Engineer: The target is YdaS, the antitoxin of a Paracoccaceae YdaST toxin-antitoxin system: MLKQSILHRMNQKELISIWGSAAALARALNKPEATVNHWFQRGSIPAKHDAAIIEAARRAGHVVTPEDLFKLRQEMARRMERAA

The starting binder is this antibody Fv: VH: QVQLPESGPRLVKPSETLSLTCSVSGESITNENLYWTWIRQHPGKGLEWIGNIYHTGITDYSPSLKTRLTISIDTSKNQFYLRLNSATAADTAVYYCARLLLVRISPRHIHNLMDVWGQGTTVTVSS VL: DIVMTQSPLSLPVTPGEPASISCRSSQSLGNPYQPTRLDWYLQKPGQSPQLLIYLASKRFSGVPDRFSGSGSGTYFTLKISRVEAEDVGVYYCMQAFAGPRTFGQGTKVEIK

Here is the predicted structure of the unmutated complex.
């Protein structure tokens, strides 16, 4: 039985690496690649997709939490503000 | 003790639908740490993964079969099902159901084990 | 799809002697940040497959310690240190690194 431990904060690169590419993530979610590419280009993943992303990660052998996705969205928004 | 007997017609005519049932006993099909799996074994070719289903109905299908394949689940009967449309002789195989146990191996990683298999049922696709 | 190729396809053995089976993948089955998702199964005569080794080297519950697995990248080995009569059957490697899961063609181990 594994203890609950403090998880490292997940960034965009780490999330995508679970599937290897944005295209592979799109296939795992049964969504058009362009839709997923737009999320990362825009710097925003709509929260309505969180359950699907968490489940797709689980199928791929990875633990992703709702907190991971919440914090990822915050970091993506901050990066877009700096770039503007 | 978990058992996964497969059942269904043993002979299917070409172009018809191959349909199988996996009856799960000794375990609830709604267990959140389990996926439910179909695998087949071709004469002389070995094992081929067909697809998985989670108790909520979420599926993951082999790309080569996806256009003909439906996997479904009935939690009230503790059963899951395989339908493969437009059967051909290439679909002749022994069909197994199996459970896929999710094991957390680190804070960030899970490995999925096919740790319990059914006995297998032979389906022949022939005129 | 990742193609898994086993060698040899047939392996006659004498009880008490070691045996070795290899499995090659058409692509690397891991990276520095992920475990090696390569599993081994045994299908004894008249039986369903049973899990022996997972994550390249870990023995599944109840599997005797004469079975060991090793390898990384694209080359993997299953070894039986001292073959017993009950070890006969067909051995399959399977990758779970990338969808779809794929199996090797099998290695039939039988007594000489």
């Amino acid at each position: 039985m594994l203890k609950q431990s403090i998880l490292h904060r997940m960034n965009q690169k780490e999330l995508i690496s679970i599937w290897g590419s944005a295209a592979a993530l799109a296939r795992a979610l049964n969504k058009p690649e362009a839709t997923v590419n737009h999320w990362f280009q825009r710097g925003s993943i709509p929260a309505k997709h969180d359950a699907a992303i968490i489940e797709a990660a689980r199928r791929a052998g990875h633990v992703v939490t709702p907190e991971d996705l919440f914090k990822l969205r915050q970091e993506m928004a901050r990066r877009m503000e700096r770039a503007a | 003790q978990v058992q996964l007997p497969e059942s269904g017609p043993r002979l299917v005519k070409p172009s018809e639908t191959l349909s199988l049932t996996c009856s799960v006993s000794g375990e609830s099909i709604t267990n959140e740490n389990l996926y439910w799996t179909w695998i087949r074994q071709h004469p002389g070719k070995g094992l081929e993964w067909i697809g998985n289903i989670y108790h909520t109905g979420i599926t993951d299908y082999s790309p080569s079969l996806k256009t003909r394949l439906t996997i479904s689940i009935d939690t009230s009967k503790n059963q899951f099902y395989l339908r493969l449309n437009s059967a051909t002789a290439a679909d002749t195989a022994v069909y197994y159901c199996a459970r896929l146990l999710l094991v957390r191996i680190s804070p960030r990683h899970i490995h999925n084990l096919m740790d319990v298999w059914g006995q297998g049922t032979t389906v022949t696709v022939s005129s | 799809d990742i193609v898994m190729t086993q060698s040899p396809l047939s392996l006659p053995v004498t009880p008490g002697e070691p045996a070795s089976i290899s499995c090659r993948s058409s692509q690397s089955l891991g990276n520095p940040y992920q475990p090696t998702r390569l599993d081994w199964y045994l299908q004894k005569p008249g039986q369903s497959p049973q899990l022996l080794i997972y994550l390249a080297s870990k023995r599944f519950s109840g599997v005797p310690d004469r079975f060991s697995g090793s390898g990384s990248g694209t080359y993997f080995t299953l070894k039986i240190s001292r073959v017993e009569a009950e070890d006969v059957g067909v051995y399959y490697c399977m990758q779970a690194f990338a969808g779809p899961r794929t199996f090797g063609q099998g290695t039939k181990v039988e007594i000489k």

Where does it sit?

Analyst: All structures and binding effects here are computed, not measured. Binder residues carry HC or LC for heavy or light chain, numbered sequentially, and unprefixed residues are the target's. CDR-H3 lies along the Gly61 to Val63 loop and reaches Leu7, His8 and Asp68. CDR-H1 and CDR-H2 meet the helix bearing Glu55, Arg58 and Arg59, while CDR-L1 touches Gly61 and His62. Each variant is built on and compared with the incumbent, the best design so far.

Engineer: What does HC I110T do in CDR-H3?

Analyst: Predicted affinity decreases. HC Ile110 makes a backbone-to-backbone hydrogen bond with Gly61 and rests against Gly61 and Val63. Threonine keeps the Gly61 contacts and adds a hydrogen bond there, but both it and HC Arg104 lose Val63. Nonpolar bulk seems worth more here than the added bond.

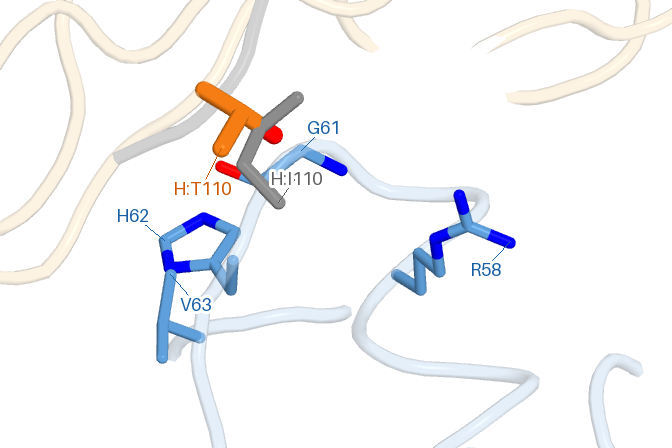
HC I110T near Gly61 and Val63, with the old side chain gray, the new one orange and target residues blue. Dashes in these pictures mark polar contacts in a single prediction; the description keeps to bonds found in a majority of the models.

Engineer: And LC A98R, in CDR-L3?

Analyst: It is expected to enhance affinity, and it becomes the incumbent. Alanine has no stable contact, whereas arginine hydrogen-bonds to the backbone of Ser17 and Ile18 and lies against Trp19. Its length probably lets it reach carbonyls at the end of that helix.

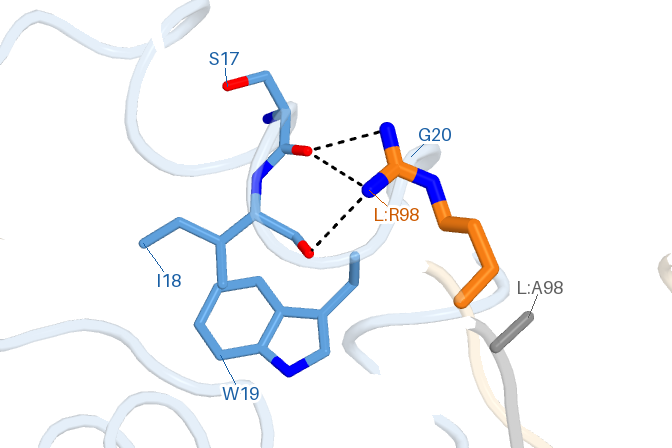
LC A98R with Ser17, Ile18 and Trp19.

Engineer: What about HC D60Q/P107V with LC R37S?

Analyst: Predicted affinity decreases sharply. In the incumbent, HC Asp60 of CDR-H2 forms a salt bridge with Arg59, HC Pro107 of CDR-H3 grazes Val63, and LC Arg37 of CDR-L1 hydrogen-bonds to the Gly61 backbone. The variant has no reliable docked position, and no single replacement can be blamed.

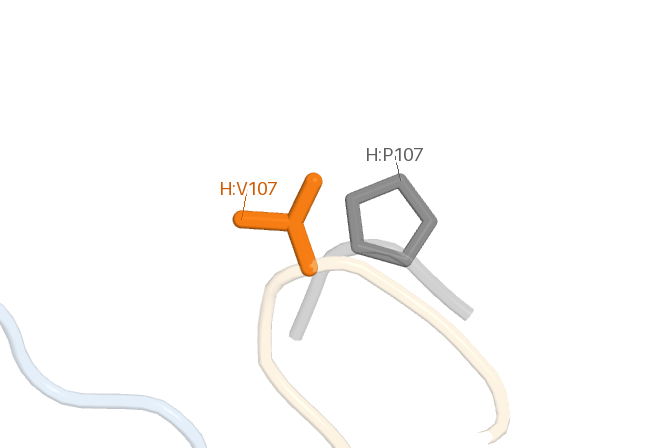
HC P107V laid onto the incumbent's pose, with no target residue near enough to draw.

Engineer: How does HC D60N/R108K with LC R37W fare?

Analyst: It is predicted to bind far more weakly. The incumbent's HC Arg108, in CDR-H3, hydrogen-bonds to His8 and Val63 and pairs with Asp68. Lysine keeps the charge but offers less hydrogen bonding, while the other replacements remove the acid facing Arg59 and the arginine facing Gly61. Any of these could matter, since the variant cannot be placed with confidence.

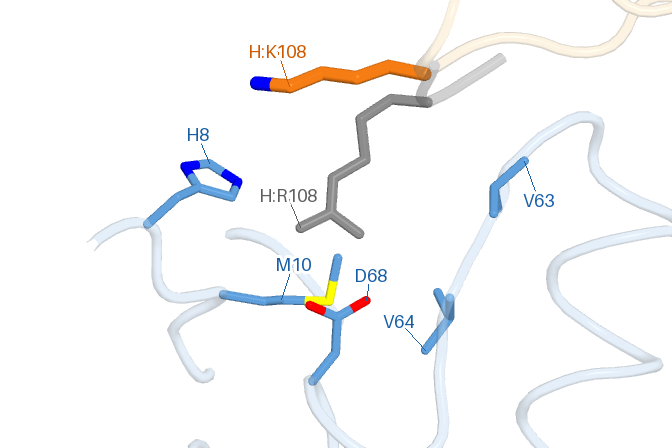
HC R108K laid onto the incumbent's pose, near His8, Val63 and Asp68.

Engineer: What happens with LC R37M alone?

Analyst: That is expected to hurt. Methionine still leans on Gly61 but cannot donate arginine's hydrogen bond to its backbone. This suggests that the polar tip contributes something a long side chain alone does not.

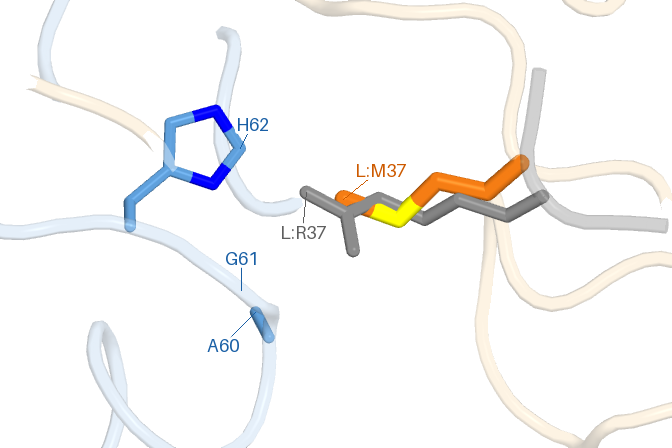
LC R37M beside Ala60, Gly61 and His62.

Engineer: And HC R108L?

Analyst: It is expected to reduce affinity. Leucine preserves the backbone pairing with Val63 and touches Gln4, but gives up the Asp68 salt bridge and the side-chain hydrogen bonds to His8 and Val63. A hydrocarbon seems a poor match for these polar partners.

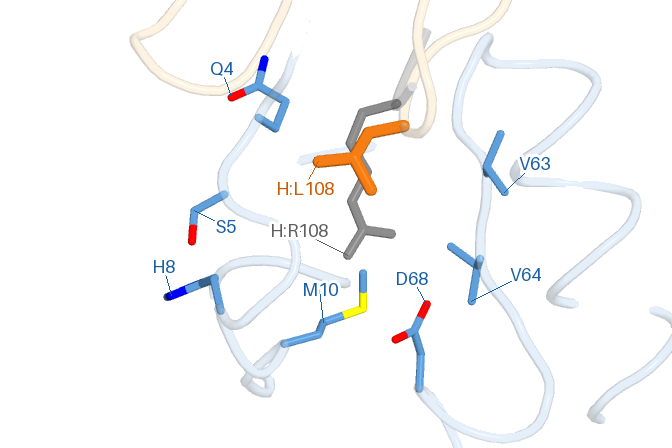
HC R108L with Gln4, His8, Val63 and Asp68.

Engineer: What does HC I110P do?

Analyst: Predicted affinity decreases greatly, and no dependable binding arrangement emerges. Proline lacks an amide hydrogen and restricts the backbone, so it plausibly disrupts the main-chain pairing between HC Ile110 and Gly61.

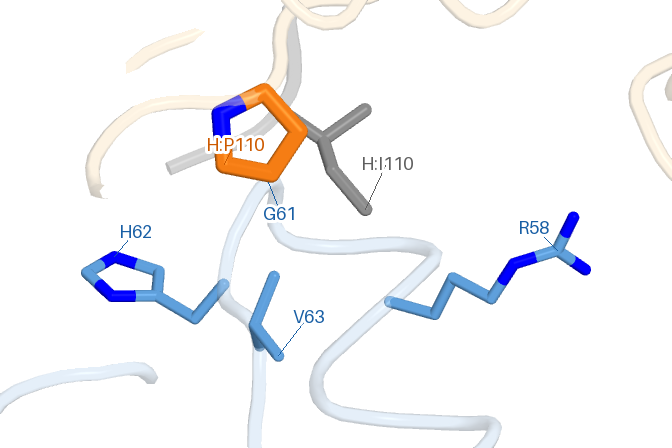
HC I110P laid onto the incumbent's pose, near Gly61 and Val63.

Engineer: How about HC N112F, also in CDR-H3?

Analyst: This variant is predicted to bind more tightly and takes over as incumbent. Asparagine's hydrogen bond to the Arg59 backbone gives way to a ring lying against Arg58 and Arg59, whose long side chains probably offer a good surface for an aromatic. Nearby, HC Tyr35 gains a hydrogen bond to Arg58, and HC Ile110 trades contact with Val63 for Arg58.

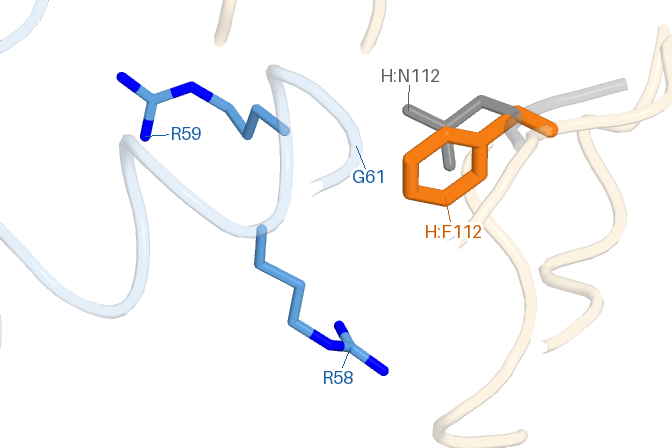
HC N112F with Arg58, Arg59 and Gly61.

Engineer: And HC L102E, in the same loop?

Analyst: Predicted affinity is essentially unchanged, so the incumbent stays. Leucine only brushes Arg58, whereas glutamate forms a salt bridge with it. However, Arg58 loses its hydrogen bond with HC Tyr35 and its contact with HC Ile110. Those losses, or the cost of taking charges out of water, may cancel the gain.

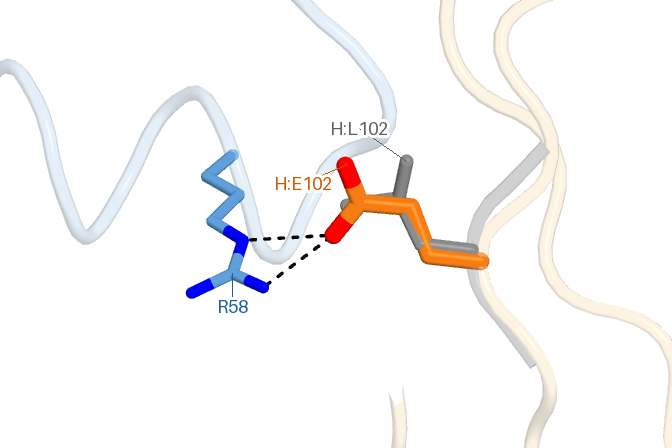
HC L102E beside Arg58.

Engineer: What does HC I110T do on this incumbent?

Analyst: It is expected to hurt badly. Here isoleucine touches Arg58 as well as Gly61, and threonine retains only the Gly61 contacts. In both backgrounds the smaller, polar residue loses packing, though the contacts do not explain why the penalty is larger now.

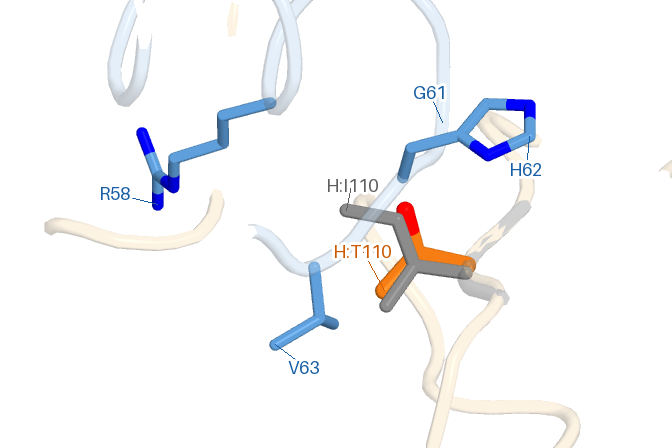
HC I110T with Arg58, Gly61 and Val63.

Engineer: What about HC P107H?

Analyst: Predicted binding stays about level. Histidine, like proline, merely skims Val63 and adds no steady interaction. It is not carried forward.

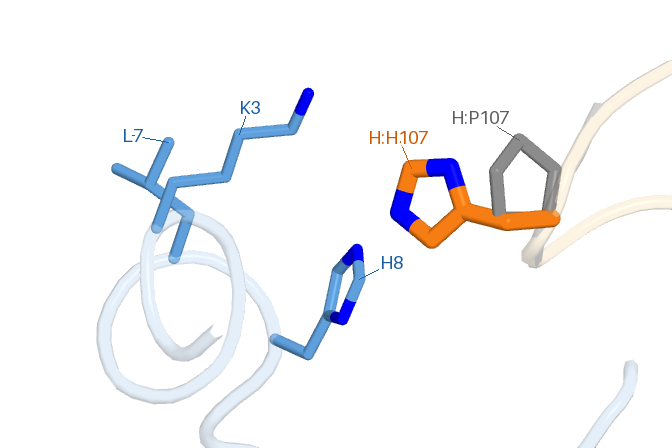
HC P107H with Lys3, Leu7 and His8.

Engineer: And HC P107Y?

Analyst: It is expected neither to help nor to hurt, so proline stays. Tyrosine also makes only glancing contact with Val63, and elsewhere LC Gln34 loses a hydrogen bond to the Ile18 backbone. HC position 107 appears tolerant, perhaps because it is peripheral.

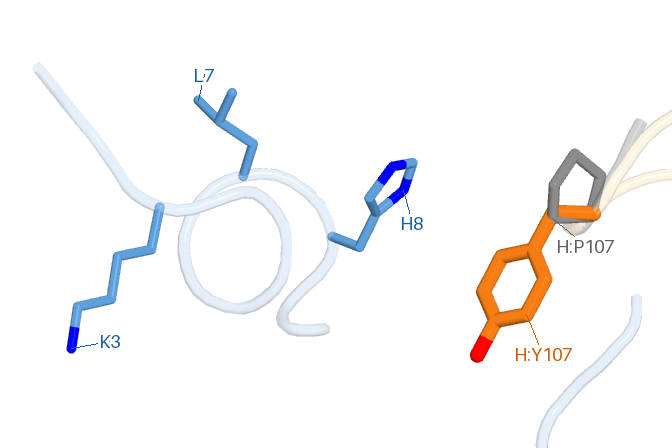
HC P107Y with Lys3, Leu7 and His8.

Engineer: How does HC L102E/H109N with LC P32E fare?

Analyst: Predicted affinity increases, and all three replacements join the incumbent. In CDR-L1, LC Pro32 has no lasting contact, but LC Glu32 forms a salt bridge with Lys13. HC Glu102 pairs with Arg58, while HC Asn109 in CDR-H3 gives up histidine's packing against His62 and only grazes that loop. Since HC L102E alone is neutral, the Lys13 bridge is an appealing explanation, but no variant isolates it.

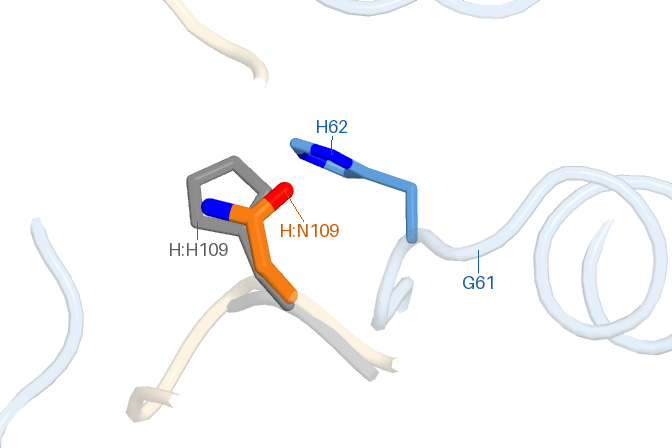
HC H109N beside Gly61 and His62.

Engineer: What about HC Y54K/F112L with LC R37P?

Analyst: The combination is expected to reduce affinity substantially. HC Tyr54 in CDR-H2 hydrogen-bonds to Arg58 and lies against it, whereas lysine just brushes Glu55. HC Leu112 keeps Arg59 but loses Arg58, and LC Pro37 lets go of Gly61. Both helix and loop lose contacts, so the cost cannot be assigned to one replacement.

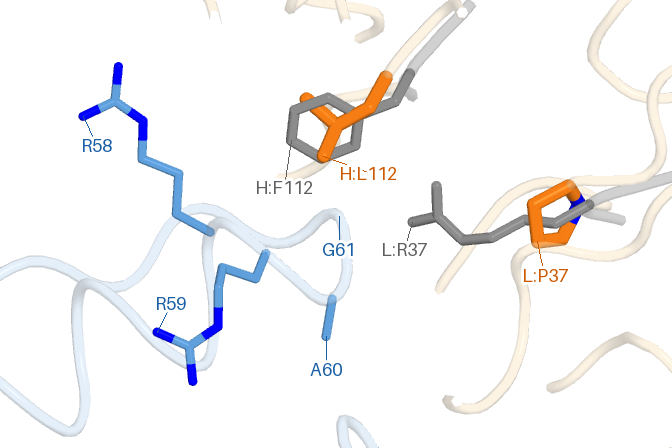
HC F112L and LC R37P with Arg58, Arg59 and Gly61.

Engineer: And HC N33F/R108G with LC R37N?

Analyst: That variant is predicted to bind much more weakly, with no trustworthy placement on the target. HC Asn33 in CDR-H1 hardly reaches Arg58, but HC Arg108 engages Leu7, His8, Met10, His62, Val63 and Asp68, and LC Arg37 holds Gly61. Losing both arginines is a likely cause, given their single replacements, although the phenylalanine may contribute.

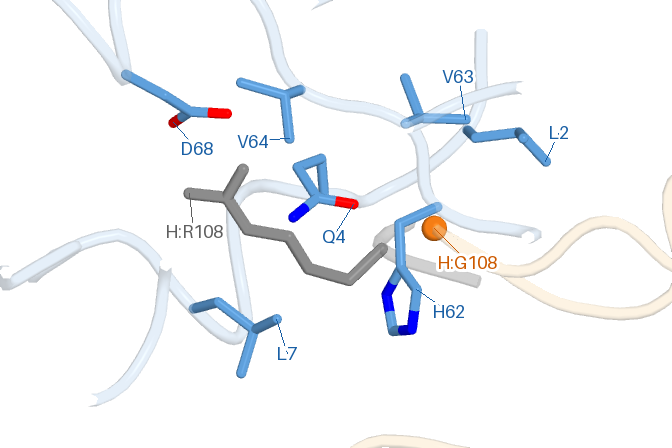
HC R108G laid onto the incumbent's pose, near Leu7, His62, Val63 and Asp68.

Engineer: What does HC E102I/N109H/F112N do?

Analyst: Predicted affinity decreases steeply. HC Ile102 cannot form the Arg58 salt bridge, and HC Asn112 scarcely meets the arginines that phenylalanine covers. HC position 109 stays in marginal contact, and a regained bridge from HC Asp60 to Arg59 does not compensate. The result fits a role for the aromatic ring without separating it from the other changes.

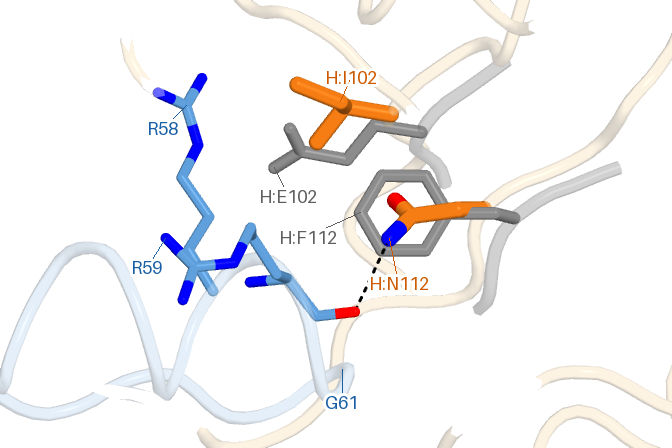
HC E102I/F112N with Arg58, Arg59 and Gly61.

Engineer: How about LC Q34T, in CDR-L1?

Analyst: Predicted affinity holds about steady, and the incumbent is retained. Glutamine here only skirts Ser17, Ile18, Ala60 and His62, while threonine sits against His62 and hydrogen-bonds to it. Meanwhile HC Arg108 loses its own bond to His62 and its Leu7 contact, which may offset the gain.

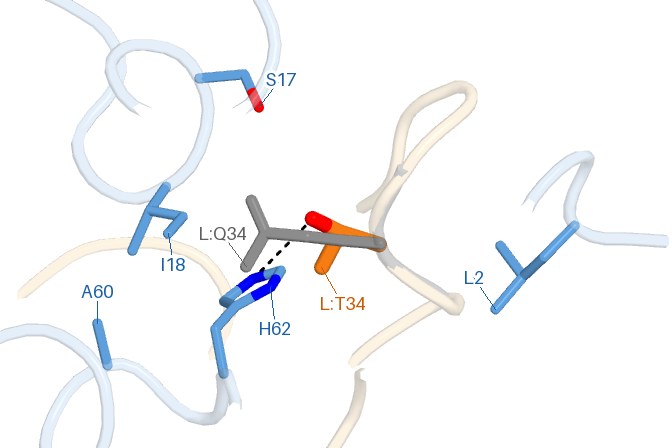
LC Q34T with Ser17, Ile18, Ala60 and His62.

Engineer: Which design comes out best overall?

Analyst: The one carrying HC L102E/H109N/N112F and LC P32E/A98R. It has a confidently modelled interface and is predicted to bind far more tightly than the start: VH: QVQLPESGPRLVKPSETLSLTCSVSGESITNENLYWTWIRQHPGKGLEWIGNIYHTGITDYSPSLKTRLTISIDTSKNQFYLRLNSATAADTAVYYCARLLEVRISPRNIHFLMDVWGQGTTVTVSS VL: DIVMTQSPLSLPVTPGEPASISCRSSQSLGNEYQPTRLDWYLQKPGQSPQLLIYLASKRFSGVPDRFSGSGSGTYFTLKISRVEAEDVGVYYCMQAFRGPRTFGQGTKVEIK

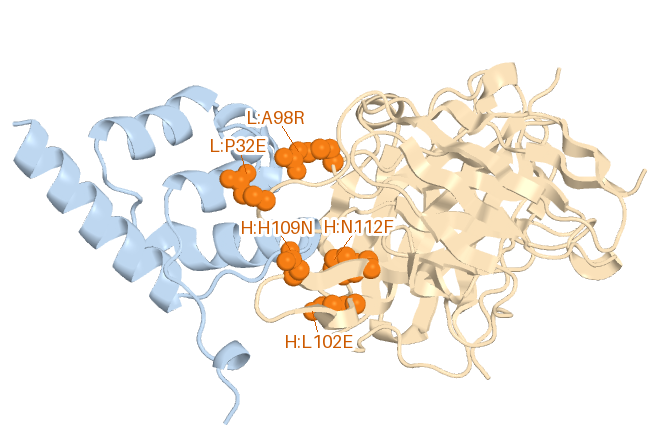
The final complex, with the target pale blue, the binder pale orange and side chains that differ from the start as orange spheres.

Engineer: So what does this target want from a binder?

Analyst: Along the Gly61 to Val63 loop, the predictions favor backbone pairing with CDR-H3, supported by a bulky nonpolar residue, HC Ile110. They also favor arginines that reach exposed target backbone: HC Arg108 at His8 and Val63, with its bridge to Asp68, LC Arg37 at Gly61, and LC Arg98 at Ser17 to Trp19.

Over Arg58 and Arg59 they favor an aromatic, HC Phe112, with HC Tyr35 and HC Tyr54 alongside. Acids facing Lys13 and Arg58, LC Glu32 and HC Glu102, belong to the best design, though their benefit appears only in combination with each other and HC Asn109. HC position 107 and LC position 34 tolerate the replacements tried.

The predictions argue against threonine or proline at HC position 110, and against giving up HC Arg108, LC Arg37 or HC Phe112. An added hydrogen bond or salt bridge may bring no predicted gain when neighboring contacts are lost with it.